Side-chain substitutions in an antibody Fv against a DUF695 protein

The target is a DUF695 domain-containing protein from an unclassified Mesorhizobium.

Target sequence, possibly one domain of the protein: MEQAVIVYLLLSGDRFGTPQERQSIQVLEDQLHQAVSDAGVGEFDGDEFGGGRCTLYLYGPDAEKLFIAIEPVLKSSSAAVGGYVIKRFGAATDPNAKEVRVSWQTGLTSH

Starting Fv, with the heavy chain (HC) and light chain (LC) each numbered sequentially: VH: QVQLVQSGAEVKKPGSSVKVSCKASGGNFSDRFISWVRQAPGQGLEYLGWIYPSFDVAKYNEKFKGRVTITADKSTSTAYMELSSLRSEDTAVYYCARQSDDEDPWGGLDYWGQGTMVTVSS VL: DVVMTQSPLSLPVTLGQPASISCRSSQSLVDPVGINHLYWFQQRPGQSPRRLIYKASNRDSGVPDRFSGSGSGTDFTLKISRVEAEDVGVYYCMQNDQFPPTFGQGTKLEIK

Computed backbone of the complex, before any changes:
């Protein structure tokens, strides 16, 4: 059963971000890819820019293990400031899949 | 308990700059957002921007882009907001605000400073 | 920017009676997990704003239980079950779903 970690990043400029932001986000993406690959917990699947946010998609069999692998990368990245994470415990097509919001800078979770 | 103490009132001429300080105590300064909000006399509230001191990252309301600069000094637990090219319509009380430890990083605004009146007149 | 519209802008209330303040946003304030990023503030005369309600319906610590928030999506309400003299002031809603956070115009509550 596919689970996900969806990372929502805040952009500071226009709705697609500045060139500097895009480069910083690329570095973050490379680090996320490396982290999930090294831990063997899933894969980084891509990004979307728009609406003043960048959305990053990670998939694997266990969203909690995905999040544990990437949390240190997010906490050390200035590109992730002001963002949040959704852990999805089920398929994107399952309307009953549990989703948990995490504000990684404070360690708080939304239920 | 978190306390935010702001610098004193200022009177400025149009075209000049003002820098307001916000000293935090009783909490984790570096890993919490400090926001700036203003209120013109008899008017509502207007959000200026925030800073996250740990990474020295700030985000600004586009309405003030190019005129507002928000900074922080972690060693003194003090945030600063500087507004340049002042106009008479910038006359307002300027507030700093901090999220609680248990809220969204950027949106809580549950600890407020006492406010700093900035008057811009010729 | 998300536009926040409050109603009424002036609210004279008889002491001990209920009061209700409406806040409408120009777009939905709900996030992917169903949380509404709508906040209520009280500003007493001559004071800094004070947060009363966070995430639409959660009362802050120390806020009397006569204050309650409700609503979802674009329509939100702050209710005071029995208005007291200390409740005089201006009430603001604020959205924090989209940057920048934006506030309603304020509702001035007065005892008539």
């Amino acid at each position: 059963m596919e689970q996900a970690v969806i990372v929502y990043l805040l952009l500071s400029g226009d709705r697609f971000g500045t060139p500097q932001e895009r480069q910083s986000i690329q570095v973050l993406e490379d680090q996320l890819h490396q982290a999930v690959s090294d831990a063997g917990v899933g894969e980084f699947d891509g990004d979307e820019f728009g609406g003043g946010r960048c959305t990053l998609y990670l998939y694997g069999p266990d969203a909690e293990k995905l999040f544990i692998a990437i949390e240190p990368v997010l906490k050390s990245s200035s590109a992730a400031v002001g963002g949040y994470v959704i852990k999805r415990f089920g398929a994107a097509t399952d309307p009953n899949a549990k989703e948990v919001r995490v504000s990684w800078q404070t360690g708080l979770t939304s239920h | 308990q978190v306390q935010l103490v702001q610098s004193g009132a200022e009177v400025k001429k149009p075209g000049s700059s003002v820098k307001v300080s916000c000293k935090a105590s009783g909490g984790n300064f570096s890993d919490r957002f400090i926001s700036w909000v203003r209120q013109a006399p008899g008017q509502g509230l207007e959000y200026l921007g925030w800073i996250y001191p740990s990474f020295d990252v700030a985000k600004y309301n586009e309405k003030f882009k190019g005129r507002v600069t928000i900074t922080a000094d972690k060693s003194t637990s003090t945030a600063y907001m500087e507004l340049s090219s002042l106009r008479s319509e910038d006359t307002a009380v300027y507030y700093c605000a901090r999220q609680s430890d248990d809220e969204d990083p950027w949106g809580g605004l549950d600890y407020w400073g006492q406010g700093t009146m900035v008057t811009v007149s010729s | 920017d998300v536009v926040m519209t409050q109603s009424p802008l002036s609210l004279p209330v008889t002491l001990g009676q209920p009061a209700s303040i409406s806040c409408r946003s120009s777009q939905s304030l709900v996030d992917p997990v169903g949380i509404n990023h709508l906040y209520w503030f009280q500003q007493r005369p001559g004071q800094s704003p004070r947060r009363l309600i966070y995430k639409a319906s959660n009362r802050d610590s120390g806020v009397p239980d006569r204050f309650s928030g409700s609503g979802s999506g674009t329509d939100f309400t702050l209710k005071i079950s029995r208005v007291e003299a200390e409740d005089v002031g201006v009430y603001y809603c604020m959205q924090n779903d989209q940057f920048p956070p934006t506030f309603g115009q304020g509702t001035k509550l007065e005892i008539k």

Every structure and every effect on binding described here is predicted by computation, and none has been measured.

1. The first step substitutes Y to F at HC position 52 and D to N at HC position 104. Predicted binding is weaker, so the starting Fv remains the working design. HC Y52 lies against target V81 and Q105, whereas phenylalanine, lacking the hydroxyl, keeps only V81. HC D104 forms a salt bridge with target R101, and the similarly sized but neutral asparagine finds no lasting partner. Both substitutions look conservative, yet each removes a contact, and either could account for the result.

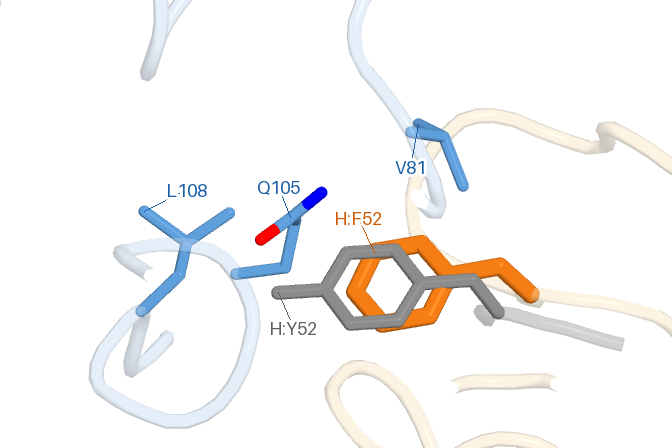
Y to F at HC position 52 beside target V81, Q105 and L108, with the old side chain in gray, the new one in orange and target residues in blue. Only one of the repeated predictions is pictured each time, with dashes for its possible hydrogen bonds; the description keeps to bonds found in a majority of the models.

2. W to R at HC position 106 is paired with H to Q at LC position 37. The pair is expected to reduce affinity and is not kept. HC W106 rests on target L10, and LC H37 hydrogen-bonds to target R101. The variant cannot be placed reliably, so its contacts are unknown. Charged arginine is plausibly a poor replacement for an aromatic surface against leucine, and glutamine may not reproduce the geometry of the histidine's bond.

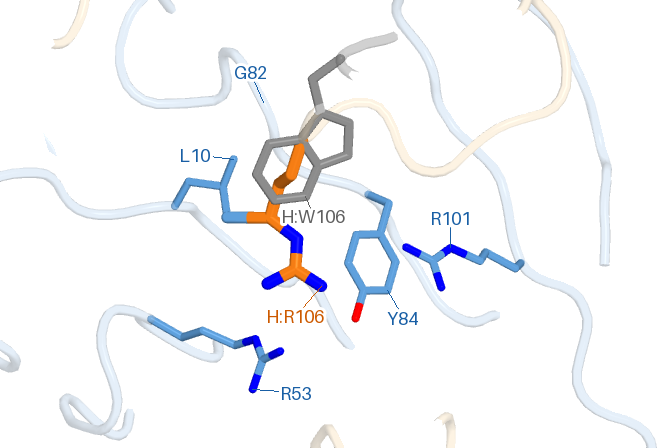
W to R at HC position 106, with target L10, R53, G82, Y84 and R101.

3. With F to V at HC position 55 and K to A at HC position 59, the modelled interaction gets much weaker. In the working design, which stays unchanged, HC F55 covers target S76, S77, S78 and V81. HC K59 lies along target L10 and S12 and hydrogen-bonds to the backbone of L11. No dependable arrangement emerges for the variant, but both new side chains are shorter and probably cannot span these surfaces. Alanine also lacks the amino group that donates the hydrogen bond.

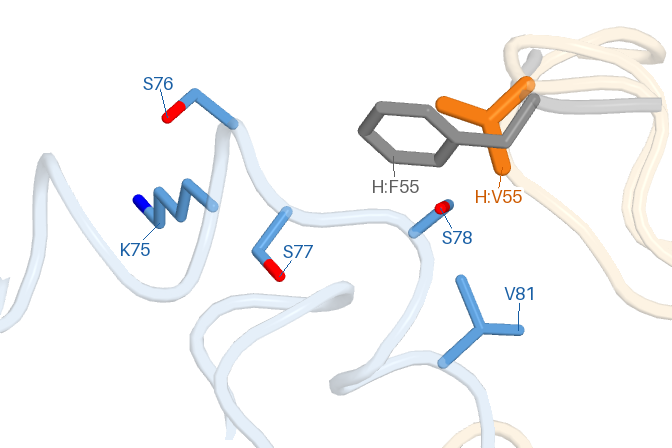
F to V at HC position 55, overlaid on the earlier design's pose, with target K75, S76, S77, S78 and V81.

4. This step makes Y to N at HC position 52 and D to S at HC position 104. Predicted binding is far weaker, and both are discarded. The variant's position on the target is uncertain, but it lacks both the ring that meets target V81 and Q105 and the charge that pairs with target R101. The loss is greater than in step 1, which suggests that the ring itself matters, although the different residue at HC 104 may contribute.

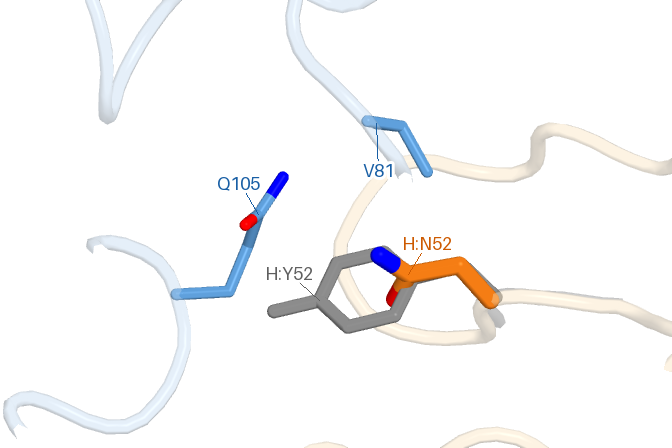
Y to N at HC position 52, overlaid on the earlier design's pose, with target V81 and Q105.

5. The LC receives V to K at position 33 and H to E at position 37. Together they are expected to reduce affinity greatly, and the working design stands. LC V33 sits against target I86, E99 and R101, while LC H37 hydrogen-bonds to that same arginine. In principle the new charges could pair with target E99 and R101, but the prediction yields no trustworthy complex. One possible reason is that stripping water from two charged groups costs more than such pairing returns.

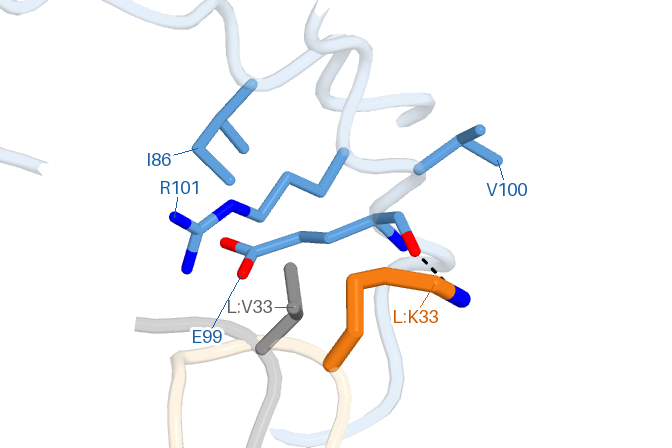
V to K at LC position 33, with target I86, E99, V100 and R101.

6. S to D at HC position 30 accompanies F to M at LC position 99. The modelled interaction gets stronger, and both enter the working design. Neither residue at HC 30 holds a contact, and methionine gives up the glancing touch of LC F99 on target L10. Elsewhere, HC K59 exchanges its hydrogen bond to the target L11 backbone for a salt bridge with target E21. The benefit may therefore be indirect, and it cannot be assigned to either substitution alone.

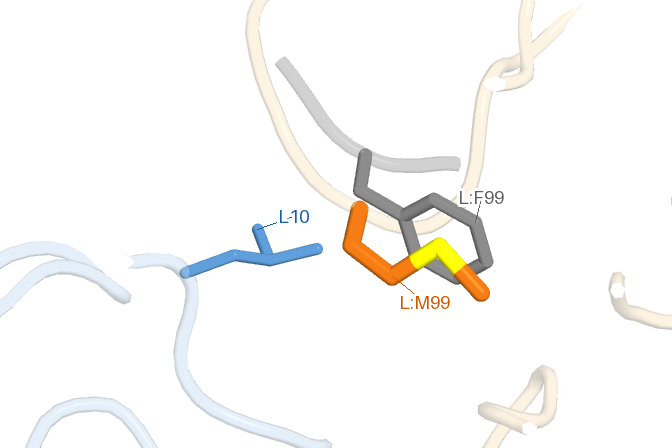
F to M at LC position 99, with target L10.

7. A single substitution, N to T at HC position 28, leaves predicted binding about the same. Neither side chain engages the target steadily in this design, which fits a neutral exchange between small polar residues. The working design keeps asparagine.

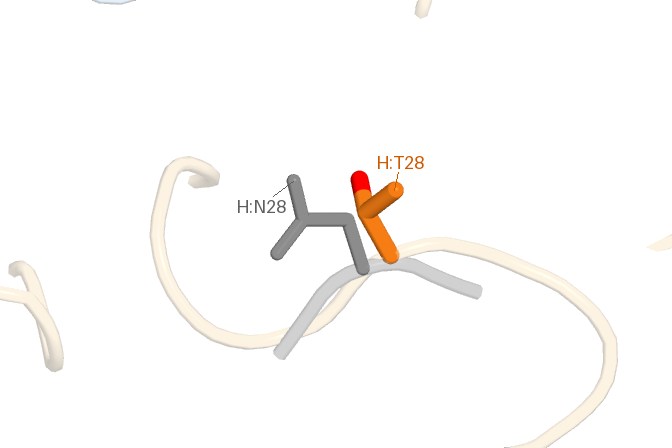
N to T at HC position 28, with no target residue close enough to draw.

8. G to S at HC position 108 is expected to enhance affinity and is carried forward. Neither glycine nor serine has a persistent target contact here. However, nearby HC W106 gains a hydrogen bond to the backbone of target G82, while HC K59 loses its contact with target S12. Serine allows fewer backbone conformations than glycine, so it may settle the third HC loop in a shape that presents the tryptophan better.

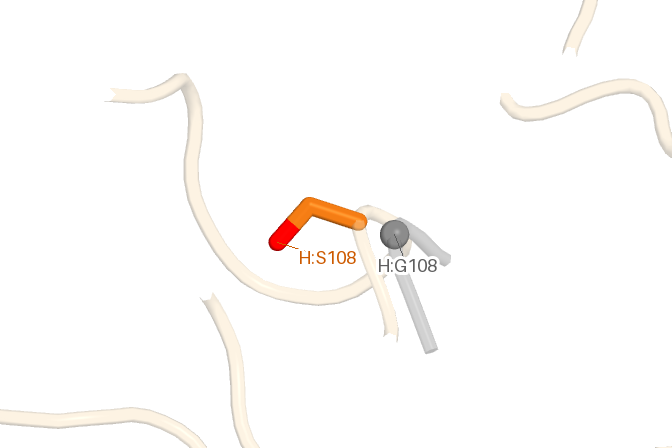
G to S at HC position 108, with no target residue near enough to show.

9. F to N at HC position 33 comes with P to E at LC position 32. Predicted binding is weaker, and neither is retained. HC F33 lies against target V81, G82 and Q105, whereas asparagine only grazes Q105. At LC 32, proline's contact with target Y8 gives way to glutamate lying against target Y84 and hydrogen-bonding to it. HC W50 gains contact with target G82, but HC W106 loses its hydrogen bond there. The new contacts apparently fail to repay the lost ones.

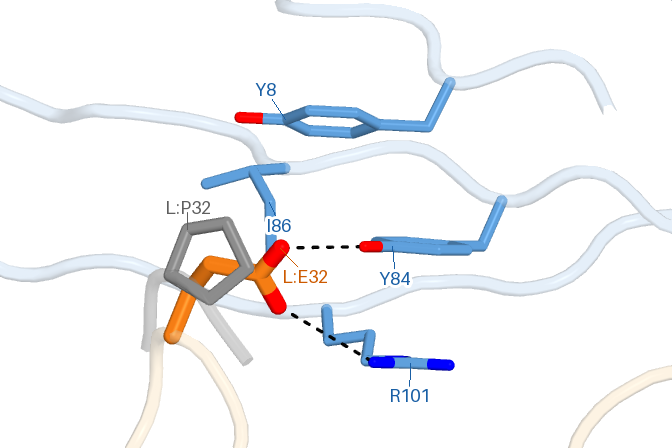
P to E at LC position 32, with target Y8, Y84, I86 and R101.

10. When V to R at LC position 33 is made alone, the modelled interaction gets much weaker, so valine stays. In the working design it touches target I86 and E99. Arginine lies against target E99 and R101 without forming a salt bridge, and it gives up I86. Neighbouring LC P32 also loses target Y8. Together with the lysine variant of step 5, this suggests that a long, positive side chain fits poorly beside target R101.

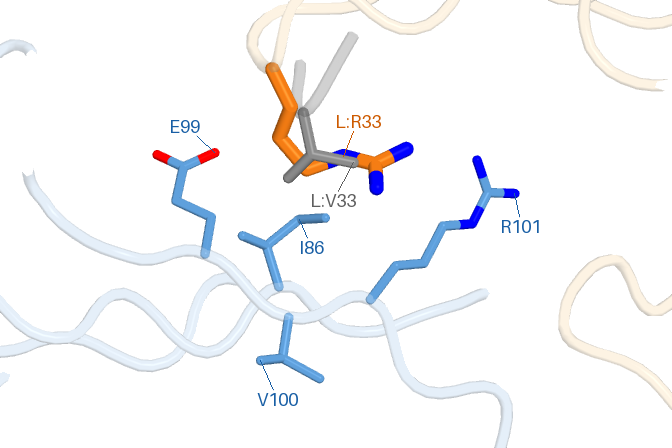
V to R at LC position 33, with target I86, E99, V100 and R101.

11. E to T at HC position 103 is expected to reduce affinity sharply and is dropped. Glutamate only brushes target T106, and threonine holds no contact. HC F33 also loses target Q105. These small changes do not explain so large an effect. The negative charge may matter, or branched threonine may alter the shape of the loop.

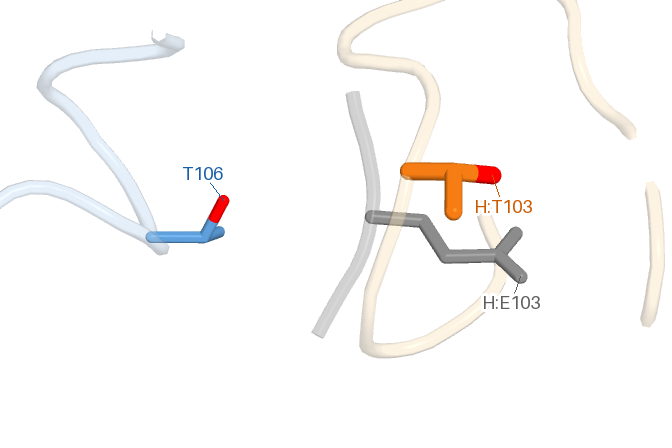
E to T at HC position 103, with target T106.

12. This step combines E to D at HC position 103 with V to I at LC position 33. Predicted binding is essentially unchanged, and the working design is kept. Aspartate preserves the charge and the faint contact with target T106. Isoleucine keeps target I86 and E99 and adds R101. HC F33 again loses target Q105, so that loss alone is unlikely to explain step 11. Both positions seem to tolerate similar chemistry, though opposing effects could be cancelling.

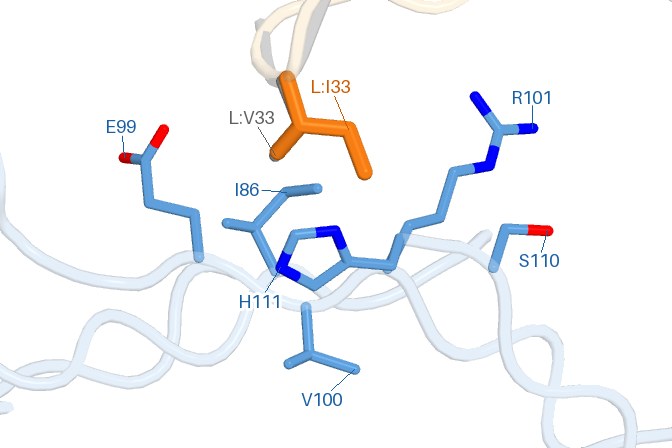
V to I at LC position 33, with target I86, E99, V100, R101, S110 and H111.

13. The HC takes F to T at position 55 and D to F at position 102. The modelled interaction gets far weaker, and the pair is set aside. HC F55 spans target K75 through S78 as well as V81, whereas HC D102 has no regular partner on the target. How the variant would sit is unresolved. As in step 3, a small side chain replaces the ring at HC 55, which points to a need for its broad surface, although neither step isolates that substitution.

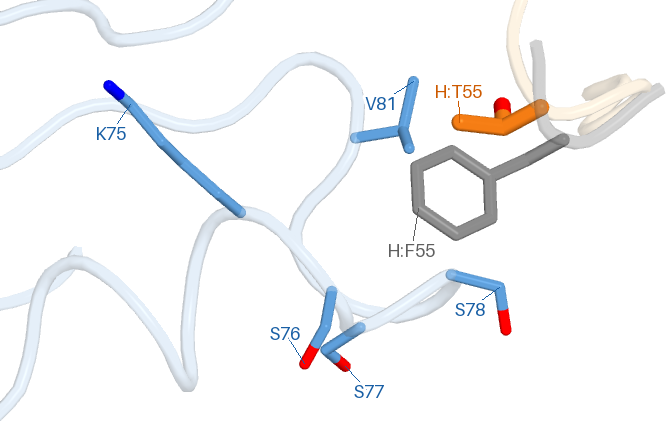
F to T at HC position 55, with target K75, S76, S77, S78 and V81.

14. D to Y at HC position 31 is joined by V to Q at LC position 30. Predicted binding is stronger, and both are adopted. HC D31 scarcely reaches target Q105, but tyrosine lies against L108, T109 and S110 near the target's C terminus. HC N28 gains a hydrogen bond to the target backbone at S110, and HC R32 does so at Q105 and L108. LC 30 has no stable contact before or after. The ring may hold this segment where its HC neighbours can bond to it, though a contribution from the glutamine cannot be excluded.

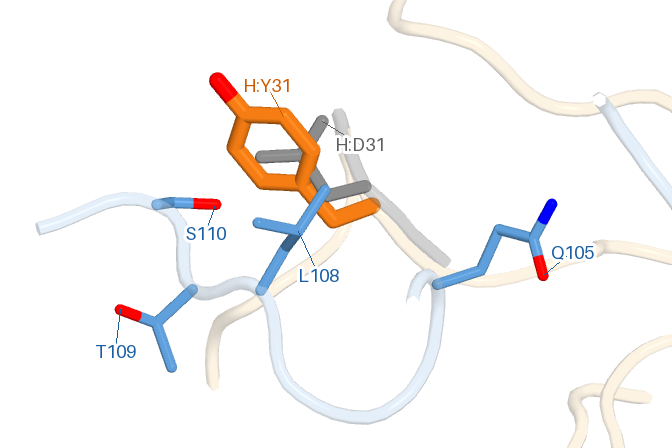
D to Y at HC position 31, with target Q105, L108, T109 and S110.

The best design overall is the product of step 14, with far stronger predicted binding than the starting Fv. Its new residues are HC D30, Y31 and S108 and LC Q30 and M99, and its interface is modelled with moderate confidence.

Final sequence: VH: QVQLVQSGAEVKKPGSSVKVSCKASGGNFDYRFISWVRQAPGQGLEYLGWIYPSFDVAKYNEKFKGRVTITADKSTSTAYMELSSLRSEDTAVYYCARQSDDEDPWGSLDYWGQGTMVTVSS VL: DVVMTQSPLSLPVTLGQPASISCRSSQSLQDPVGINHLYWFQQRPGQSPRRLIYKASNRDSGVPDRFSGSGSGTDFTLKISRVEAEDVGVYYCMQNDQMPPTFGQGTKLEIK

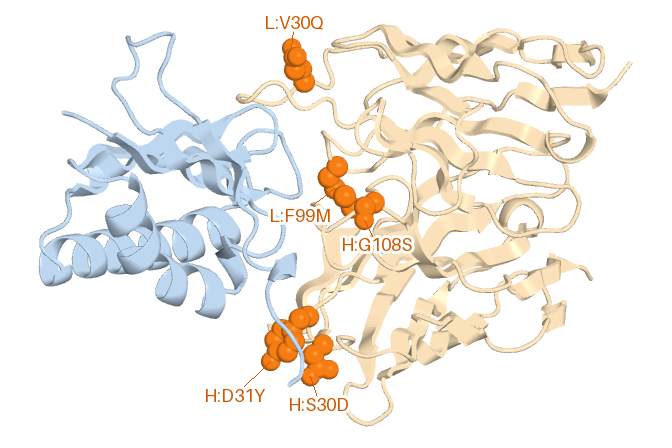
The whole final complex, with the target in pale blue, the binder in pale orange and the side chains that differ from the start as orange spheres.

Against this target, the predictions favor a broad aromatic surface. HC F33, W50, Y52 and F55 gather around target V81, and HC W106 covers target L10 and G82, apparently helped by serine at HC 108. Tyrosine at HC 31 extends the modelled interface to target L108 through S110, with HC N28 and R32 bonding to the target backbone.

Around this surface, the predictions favor complementary polar groups: HC D104, LC D31 and LC H37 for target R101, and HC K59 for target E21. They also favor an acidic residue at HC 103 and a branched hydrophobic one at LC 33, against target I86. They disfavor a long, positive side chain at LC 33 and threonine at HC 103. On the less direct evidence of paired substitutions, they also disfavor replacing the interface rings with small or polar side chains and removing the charge at HC 104.